Scientist: This site on ribosome maturation factor RimM from Helcococcus mixes greasy side chains with charged groups and polar backbone, spread over strands and loops. How does a 70-residue minibinder cover such a surface without stranding polar atoms away from water?

The target sequence is: MQIMNKIKVGKIINTHGIKGELKISKTGVESFDRDIPYYIGNDNIEYSIEKVRKRKDNVMITLKGFNNINKVLKFKDKDIFINEGDMIGLDDDEYYINELIDMEVYNQDNHKIGVIKDVLKYDVNDIYIVKSKDHEIMIPAVKEFILSVDLDNRKIVVKLIEGM

The starting binder is: RFLMTEDALIHWVDAAFGDRLSRRSRRQLTAFLRDPDEREVVIEIPGGALRIRRDDGRFELSLIRDARRQ

This is the structural model for those sequences.
């Protein structure tokens, strides 16, 4: 079984009201109105969105089973993510590719290795094409190689294996 | 050009395609790696082909895509 990478789609910046509504500062194109798993912080717990209200600069959501402020205070200041497959499979390929193009790519030691030039879509996994000085690096979009994707800060962190 | 060592190549292929790489393609890759006189192999992958060229002890990968959006 292949483990999908998580893509940051926003940050929970505050709670709103007493019924567990969360204010989200969006990153990218996620609408928060889909019946897909969402992830908060560093845990692997799948959360489902019950309701969404869209505003000009932010989105207000509630989570299924989290219907009062006491249950959701722990989520304040946490990032919210989706699986990479849920971003590609439902969004227009042009939107997804456009969001990733020119994002800066860094290794684990925080050294910049290049920028996203293109994203090649294959049935199993996508492949990120990273422009690096005089050449290109092809990186499979899987958890072994992709450590984080931060659309808000336009930064991707990858793990390069020895010999790349 | 995208150059890598043999170990990195094997790791890359496994990470990118895993068990979705056909038995035939795996045998072609293994045979290619075992024969240092072979300069190039083209193996089938999901959605296209992978060209692997031997270059001075390292390997250059090129993806050959099928039609866009399959």
């Amino acid at each position: 079984m292949q483990i999908m990478n998580k893509i940051k789609v926003g940050k929970i910046i505050n709670t709103h009201g007493i019924k567990g509504e969360l204010k989200i500062s969006k990153t990218g194109v996620e609408s928060f109105d889909r019946d897909i798993p969402y992830y908060i912080g560093n845990d692997n717990i799948e959360y489902s969105i019950e309701k969404v209200r869209k505003r000009k600069d932010n989105v207000m959501i509630t989570l299924k089973g989290f219907n009062n402020i006491n249950k959701v205070l722990k989520f304040k200041d946490k990032d919210i993510f989706i699986n990479e497959g849920d971003m590609i499979g439902l969004d227009d390929d042009e939107y997804y590719i456009n969001e990733l193009i020119d994002m800066e790519v860094y290794n684990q030691d925080n050294h910049k290795i290049g920028v996203i030039k293109d994203v090649l879509k294959y049935d199993v996994n996508d492949i990120y094409i990273v422009k690096s000085k005089d050449h290109e690096i092809m990186i499979p979009a899987v958890k072994e190689f992709i450590l984080s994707v931060d659309l808000d800060n336009r930064k991707i962190v990858v793990k390069l294996i020895e010999g790349m | 050009r995208f150059l890598m060592t043999e170990d990195a190549l094997i790791h890359w292929v496994d990470a990118a395609f895993g068990d979705r790489l056909s038995r035939r393609s795996r045998r072609q890759l293994t045979a290619f790696l075992r024969d240092p006189d072979e300069r190039e192999v083209v193996i089938e992958i999901p959605g296209g082909a992978l060209r692997i060229r031997r270059d001075d002890g390292r390997f250059e990968l090129s993806l050959i895509r099928d039609a866009r959006r399959q």

Colleague: We can judge each variant against the running best, beginning with that binder. The complexes are computed models, and the binding outcomes are predictions drawn from them, with nothing measured.

Scientist: What's the likely effect of R1N+W12Y?

Colleague: Likely a loss in binding. The binder's helical Trp12 lies against target Ile127, Met138 and Pro140 and hydrogen-bonds to the Met138 backbone, while binder Arg1 only grazes target His135. The variant cannot be placed reliably. Tyrosine may fail to reproduce the indole's fit, but the two edits aren't separated.

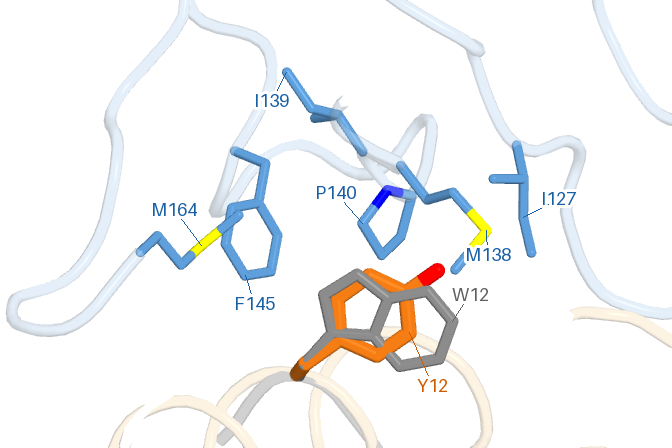
W12Y, overlaid on the earlier pose near target Ile127, Met138 and Pro140, with the old side chain gray, the new one orange and target residues blue. Here and below, any dashes link polar atoms that lie close in one sampled model; a bond that most other predictions lack is treated as absent in the text.

Scientist: How would A8W change the interaction with the target?

Colleague: It is predicted to weaken it. Ala8, on the binder's first helix, nestles against target Ile161 and Gly163. Tryptophan leaves the binding mode uncertain, and I infer that a spot suited to a methyl group has little spare room.

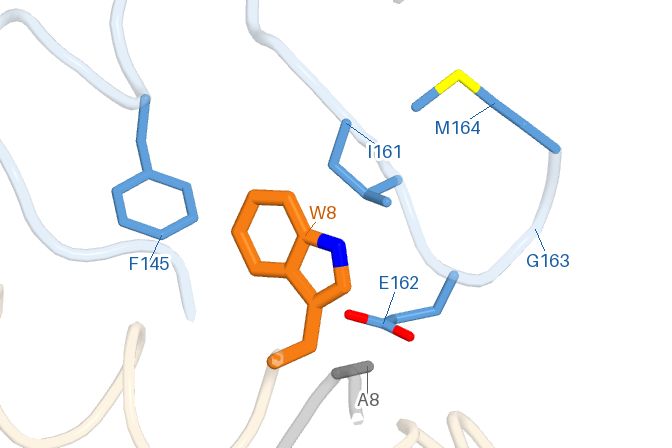
A8W beside target Phe145, Ile161 and Gly163.

Scientist: I'm tempted to drop R68L from the panel. Would that mean missing a better binder?

Colleague: No, predicted binding is about the same. Neither arginine nor leucine keeps a contact with the target from this loop near the binder's end.

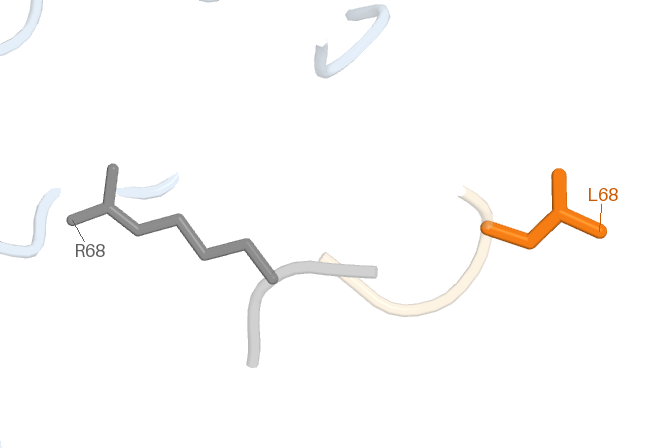
R68L, with the old binder overlaid on the new pose and no target residue nearby.

Scientist: Does the A16N variant enhance binding?

Colleague: No, it sharply reduces predicted binding. The binder's helical Ala16 touches target Pro140, and its backbone hydrogen-bonds to target Asn125. No dependable arrangement emerges with asparagine. Its amide may be costly to strip of water beside a nonpolar proline ring.

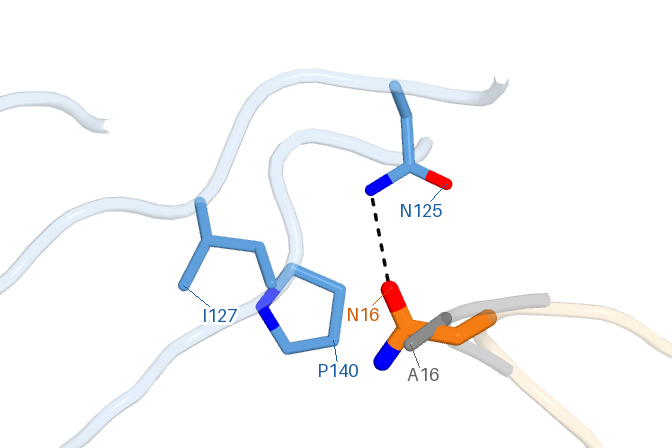
A16N among target Asn125, Ile127 and Pro140.

Scientist: I was wondering whether R69H makes this a weaker binder.

Colleague: Not weaker, just equivalent in the predictions. Neither side chain steadily engages the target from the binder's tail.

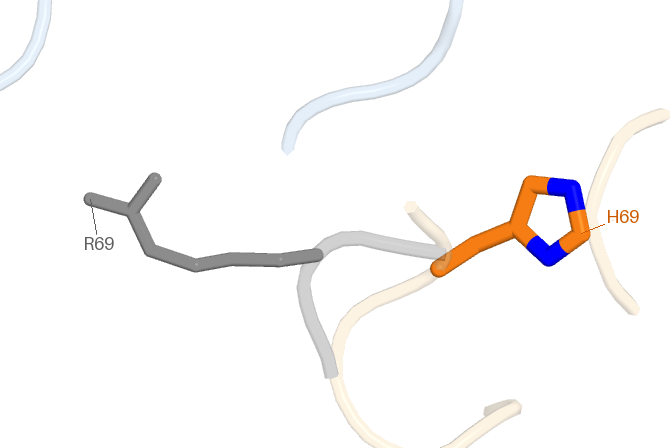
R69H, with the old binder overlaid on the new pose and no target residue in range.

Scientist: What's the likely effect of P46F+R68W?

Colleague: Likely no real change. In a binder loop, Pro46 rests on target Val124, whereas Phe46 meets target Tyr122 and Asp123 and hydrogen-bonds to Tyr122 through its backbone. That tyrosine also gains binder Phe17 as a neighbour but loses binder Leu63, so the exchanges may cancel. Binder position 68 stays disengaged.

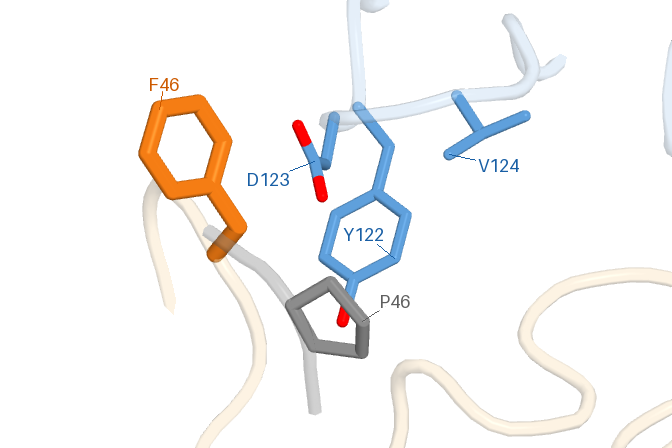
P46F beside target Tyr122, Asp123 and Val124.

Scientist: How would M4L change the interaction?

Colleague: It would strengthen it, by prediction, and this becomes the running best. Both side chains reach target Met164 from the binder's first strand, so the contacts alone don't explain the gain. Leucine is less flexible and may give up less freedom on settling there.

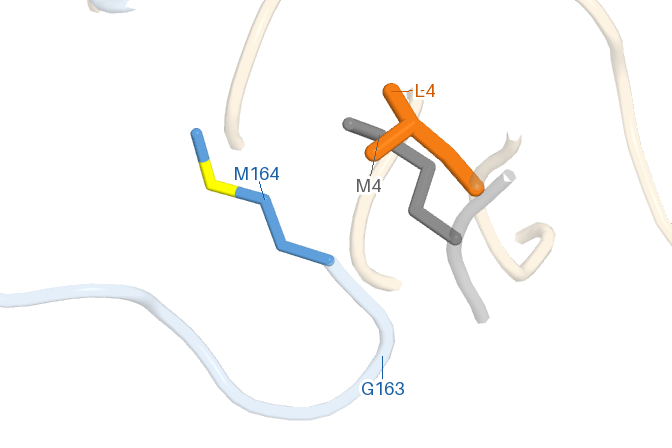
M4L next to target Gly163 and Met164.

Scientist: Would dropping F2R+A16E mean missing a better binder?

Colleague: No, drop it; predicted binding declines steeply, and no trustworthy pose remains. Phe2, on the binder's first strand, normally covers target Ile137, Met138 and Met164, and binder Ala16 meets target Pro140. Both edits put charge where nonpolar surfaces met, so either could be responsible.

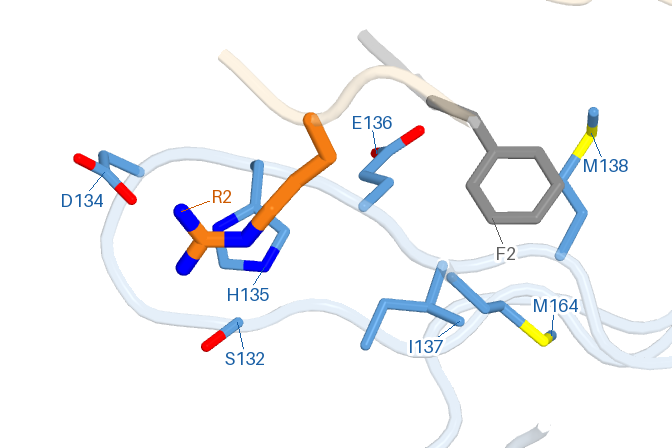
F2R, overlaid on the earlier pose near target Ile137, Met138 and Met164.

Scientist: Does L4F+L61I enhance binding?

Colleague: No, it greatly reduces modelled binding. The binder's strand positions 4 and 61 still touch target Met164 and Met138, respectively, but binder Phe2 loses its hold on Met138. The new shapes may disturb this hydrophobic cluster, though this pair alone can't assign blame.

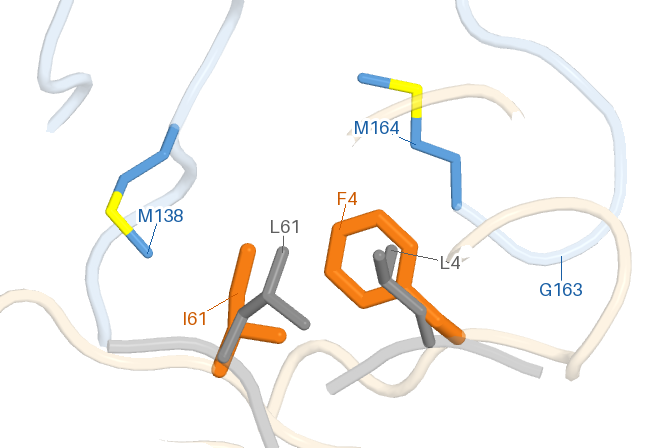
L4F+L61I with target Met138, Gly163 and Met164.

Scientist: Might you tell me if D19P makes it a weaker binder?

Colleague: Not weaker; predicted to be stronger, in fact, so it joins M4L in the running best. Asp19, in a binder loop, has no lasting target partner, while Pro19 leans on target Val124. Proline offers a nonpolar ring to that valine and may also steady the loop.

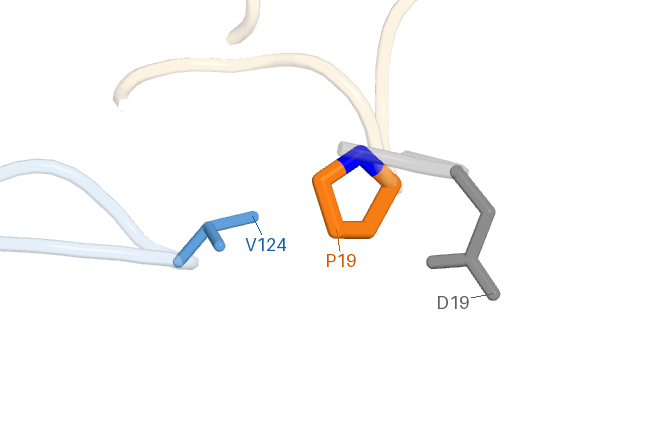
D19P beside target Val124.

Scientist: What's the likely effect of L63W?

Colleague: A large predicted loss. Leu63, on the binder's fourth strand, fits against target Tyr122, Ile127 and Met138. Tryptophan keeps those and adds target Leu120, but binder Ala16 loses its hydrogen bond to target Asn125, and binder Arg65 comes off Tyr122. The bulky ring may prop the surfaces apart.

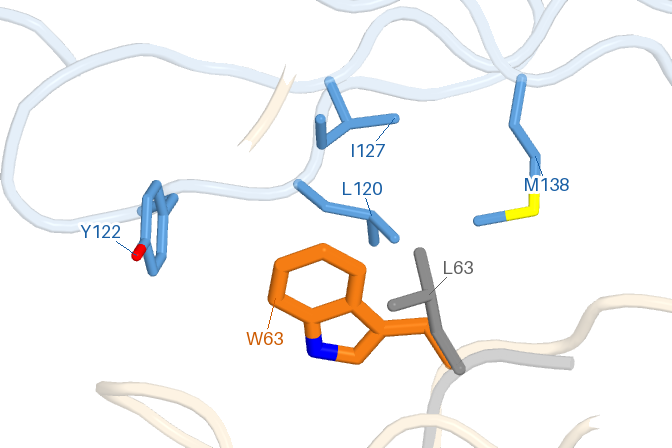
L63W among target Leu120, Tyr122, Ile127 and Met138.

Scientist: How would P46F alone change the interaction now?

Colleague: It isn't expected to change it. Binder Pro46 now only skims target Tyr122. Phenylalanine reaches target Asp123, and binder Phe17 picks up target Ile127. An aromatic ring beside a charged loop residue may simply offer little.

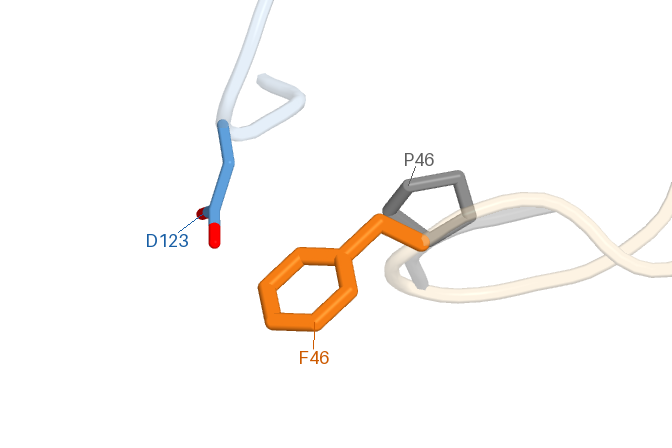
P46F next to target Asp123.

Scientist: I'm tempted to drop D7A+R65Q. Would I miss a better binder?

Colleague: No, it is predicted to bind about the same. Binder position 7 has no stable target contact either way. On the binder's fourth strand, Gln65 preserves arginine's contact with target Tyr122 and its hydrogen bond to the target Lys121 backbone. It adds target Leu120, but binder Ala16 loses its bond to target Asn125, perhaps offsetting that.

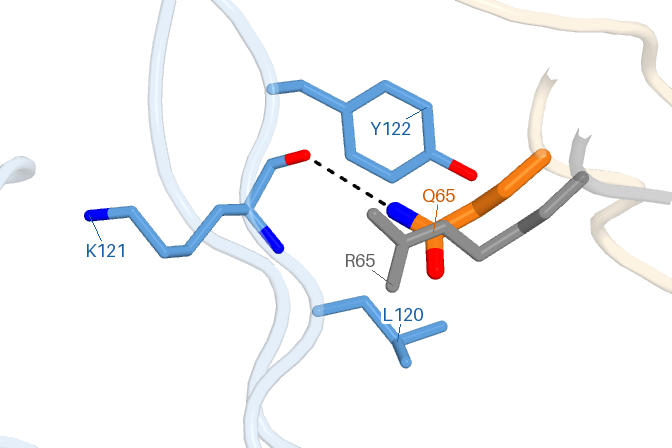
R65Q with target Leu120, Lys121 and Tyr122.

Scientist: Does G47I enhance binding?

Colleague: No, it reduces predicted binding. Gly47, in a binder loop, scarcely reaches target Tyr122, while isoleucine presses against it. Meanwhile binder Arg65 loses that tyrosine, binder Trp12 loses target Met164, and the bond from binder Ala16 to target Asn125 disappears. A branched residue replacing flexible glycine may shift how the binder sits.

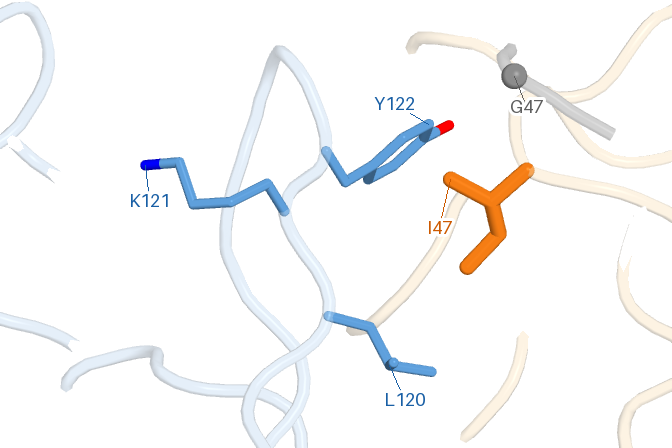
G47I near target Leu120, Lys121 and Tyr122.

Scientist: I was wondering whether D55E+I64R weakens the binder.

Colleague: Not weaker, just equivalent as modelled. Neither binder strand position has a regular target partner beforehand. Afterwards Glu55 still has none, and Arg64 merely brushes target Tyr122.

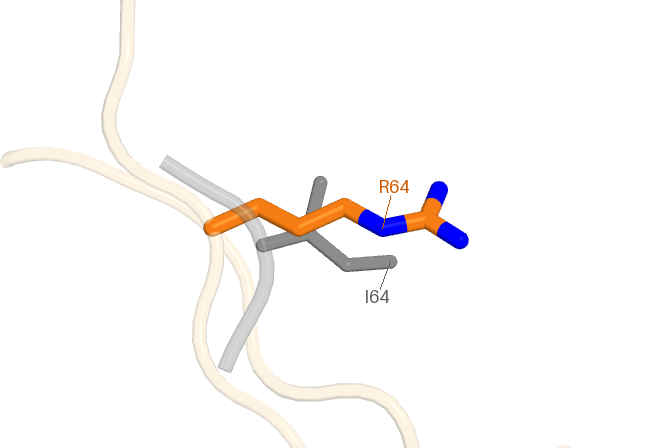
I64R, with no target residue close enough to draw.

Scientist: What's the likely effect of L4F by itself?

Colleague: A large loss in predicted binding. Like leucine, binder Phe4 touches target Met164, but binder Phe2 again parts from target Met138. So L4F does this without L61I, possibly because its rigid ring crowds neighbours that leucine and methionine accommodate.

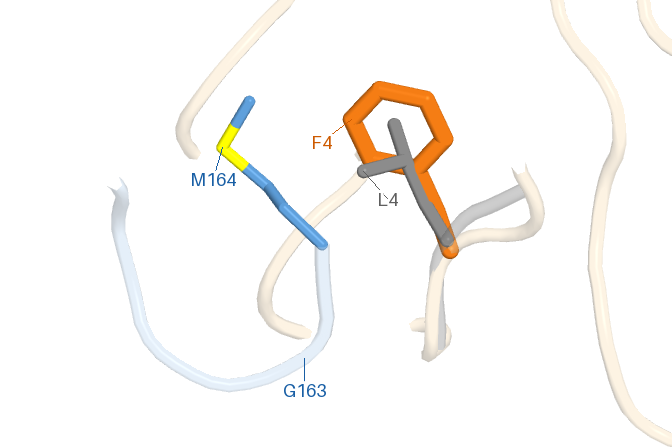
L4F near target Gly163 and Met164, with the old binder overlaid on the new pose.

Scientist: How would A8M change the interaction?

Colleague: It would weaken it greatly, according to the model. Methionine keeps alanine's contacts with target Ile161 and Gly163 and adds Met164, but binder His11 loses Ile161 and binder Trp12 loses Met164. It seems to displace its helix neighbours. Together with A8W, this suggests a tight space, although the penalty doesn't simply track size.

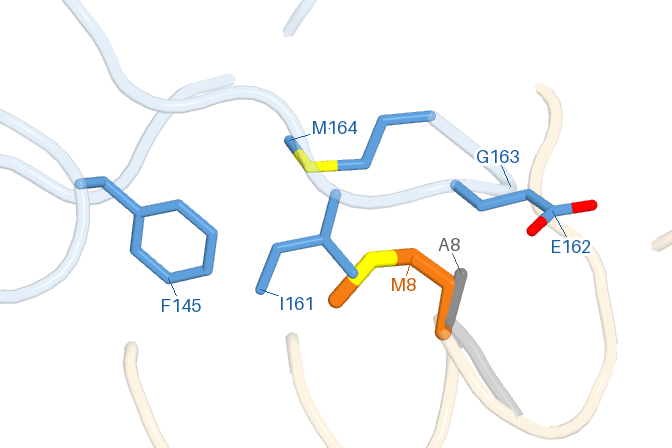
A8M beside target Ile161, Gly163 and Met164.

Scientist: Would leaving out A16W+F17H mean missing a better binder?

Colleague: No, drop it; computed binding declines. Binder Trp16 retains alanine's interactions, adds packing with target Tyr122, Asn125 and Ile127, and hydrogen-bonds to the Asn125 backbone. Next along the helix, binder position 17 trades target Tyr122 for Val124. Losing phenylalanine's aromatic contact or accommodating tryptophan may outweigh the additions, but I can't tell which.

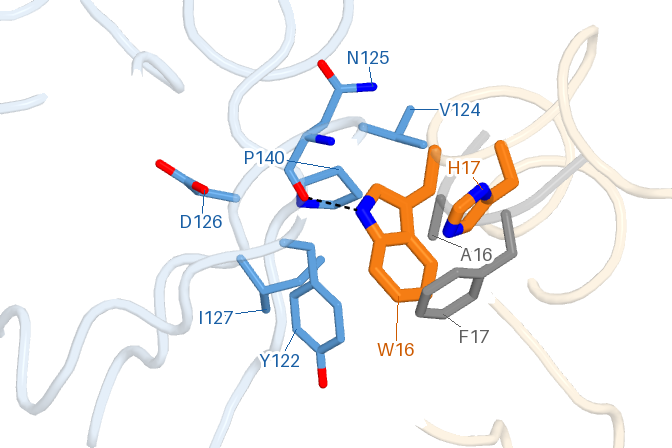
A16W+F17H among target Tyr122, Val124, Asn125, Ile127 and Pro140.

Scientist: Does L50F+R65Q enhance binding?

Colleague: Yes, it enhances predicted binding, and both edits enter the running best. Binder Gln65 again adds target Leu120 while keeping Tyr122 and the Lys121 backbone bond. Binder Phe17 gains target Ile127, and binder Leu63 leaves Tyr122. Position 50, on the binder's third strand, has no steady target contact before or after, so phenylalanine might act through the fold. R65Q made no clear difference alongside D7A, but neither edit appears alone, so the credit stays with the pair.

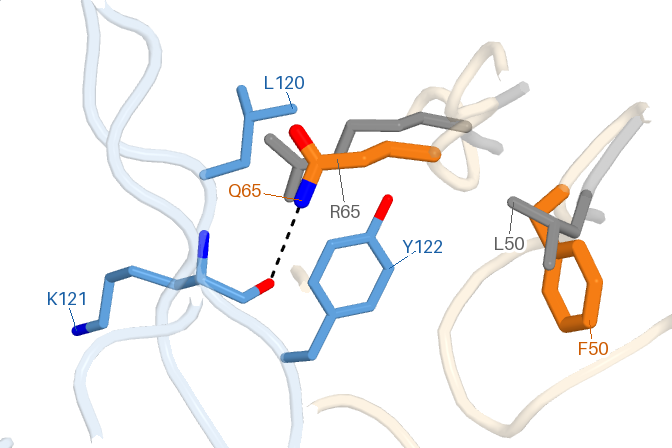
L50F+R65Q with target Leu120, Lys121 and Tyr122.

Scientist: Which design comes out best overall?

Colleague: The one carrying M4L+D19P+L50F+R65Q, which is predicted to bind far better than the start and has a confidently modelled interface.

Its sequence is: RFLLTEDALIHWVDAAFGPRLSRRSRRQLTAFLRDPDEREVVIEIPGGAFRIRRDDGRFELSLIQDARRQ

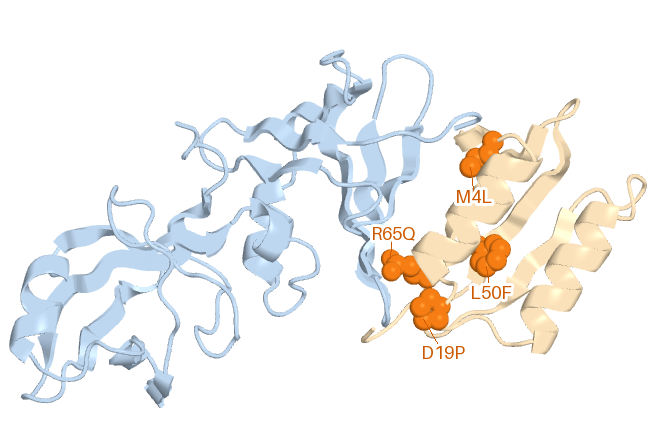
The whole final complex, with the target pale blue, the binder pale orange and side chains that differ from the start as orange spheres.

Scientist: So what does this target want from a binder?

Colleague: The predictions favor a closely fitted hydrophobic centre. The binder's aromatic Phe2 and Trp12 and aliphatic Leu63 surround target Met138, with Trp12 also hydrogen-bonding to its backbone. Binder Phe17 covers target Tyr122 and Ile127. At binder position 4, leucine is preferred to methionine, and at 19, proline supplies a nonpolar partner for target Val124. Small alanines are favored at binder positions 8 and 16, where the helix approaches target Gly163 and Pro140.

Around that centre, the model places polar links: the binder's Arg1, Thr5, Ala15 and Ala16 use their backbones to reach target Glu136, Gly163 and Asn125. Binder His11 bonds to target Glu144, binder Arg20 forms a salt bridge with target Asp123, and binder position 65 offers a hydrogen-bond donor to the target Lys121 backbone.

The predictions argue against larger residues at binder position 8, phenylalanine at 4, tryptophan at 63, isoleucine at 47 and asparagine at 16, and probably against charge in the hydrophobic centre. Edits to the binder's tail make little difference. An added contact appears worthwhile only when the surrounding fit survives it.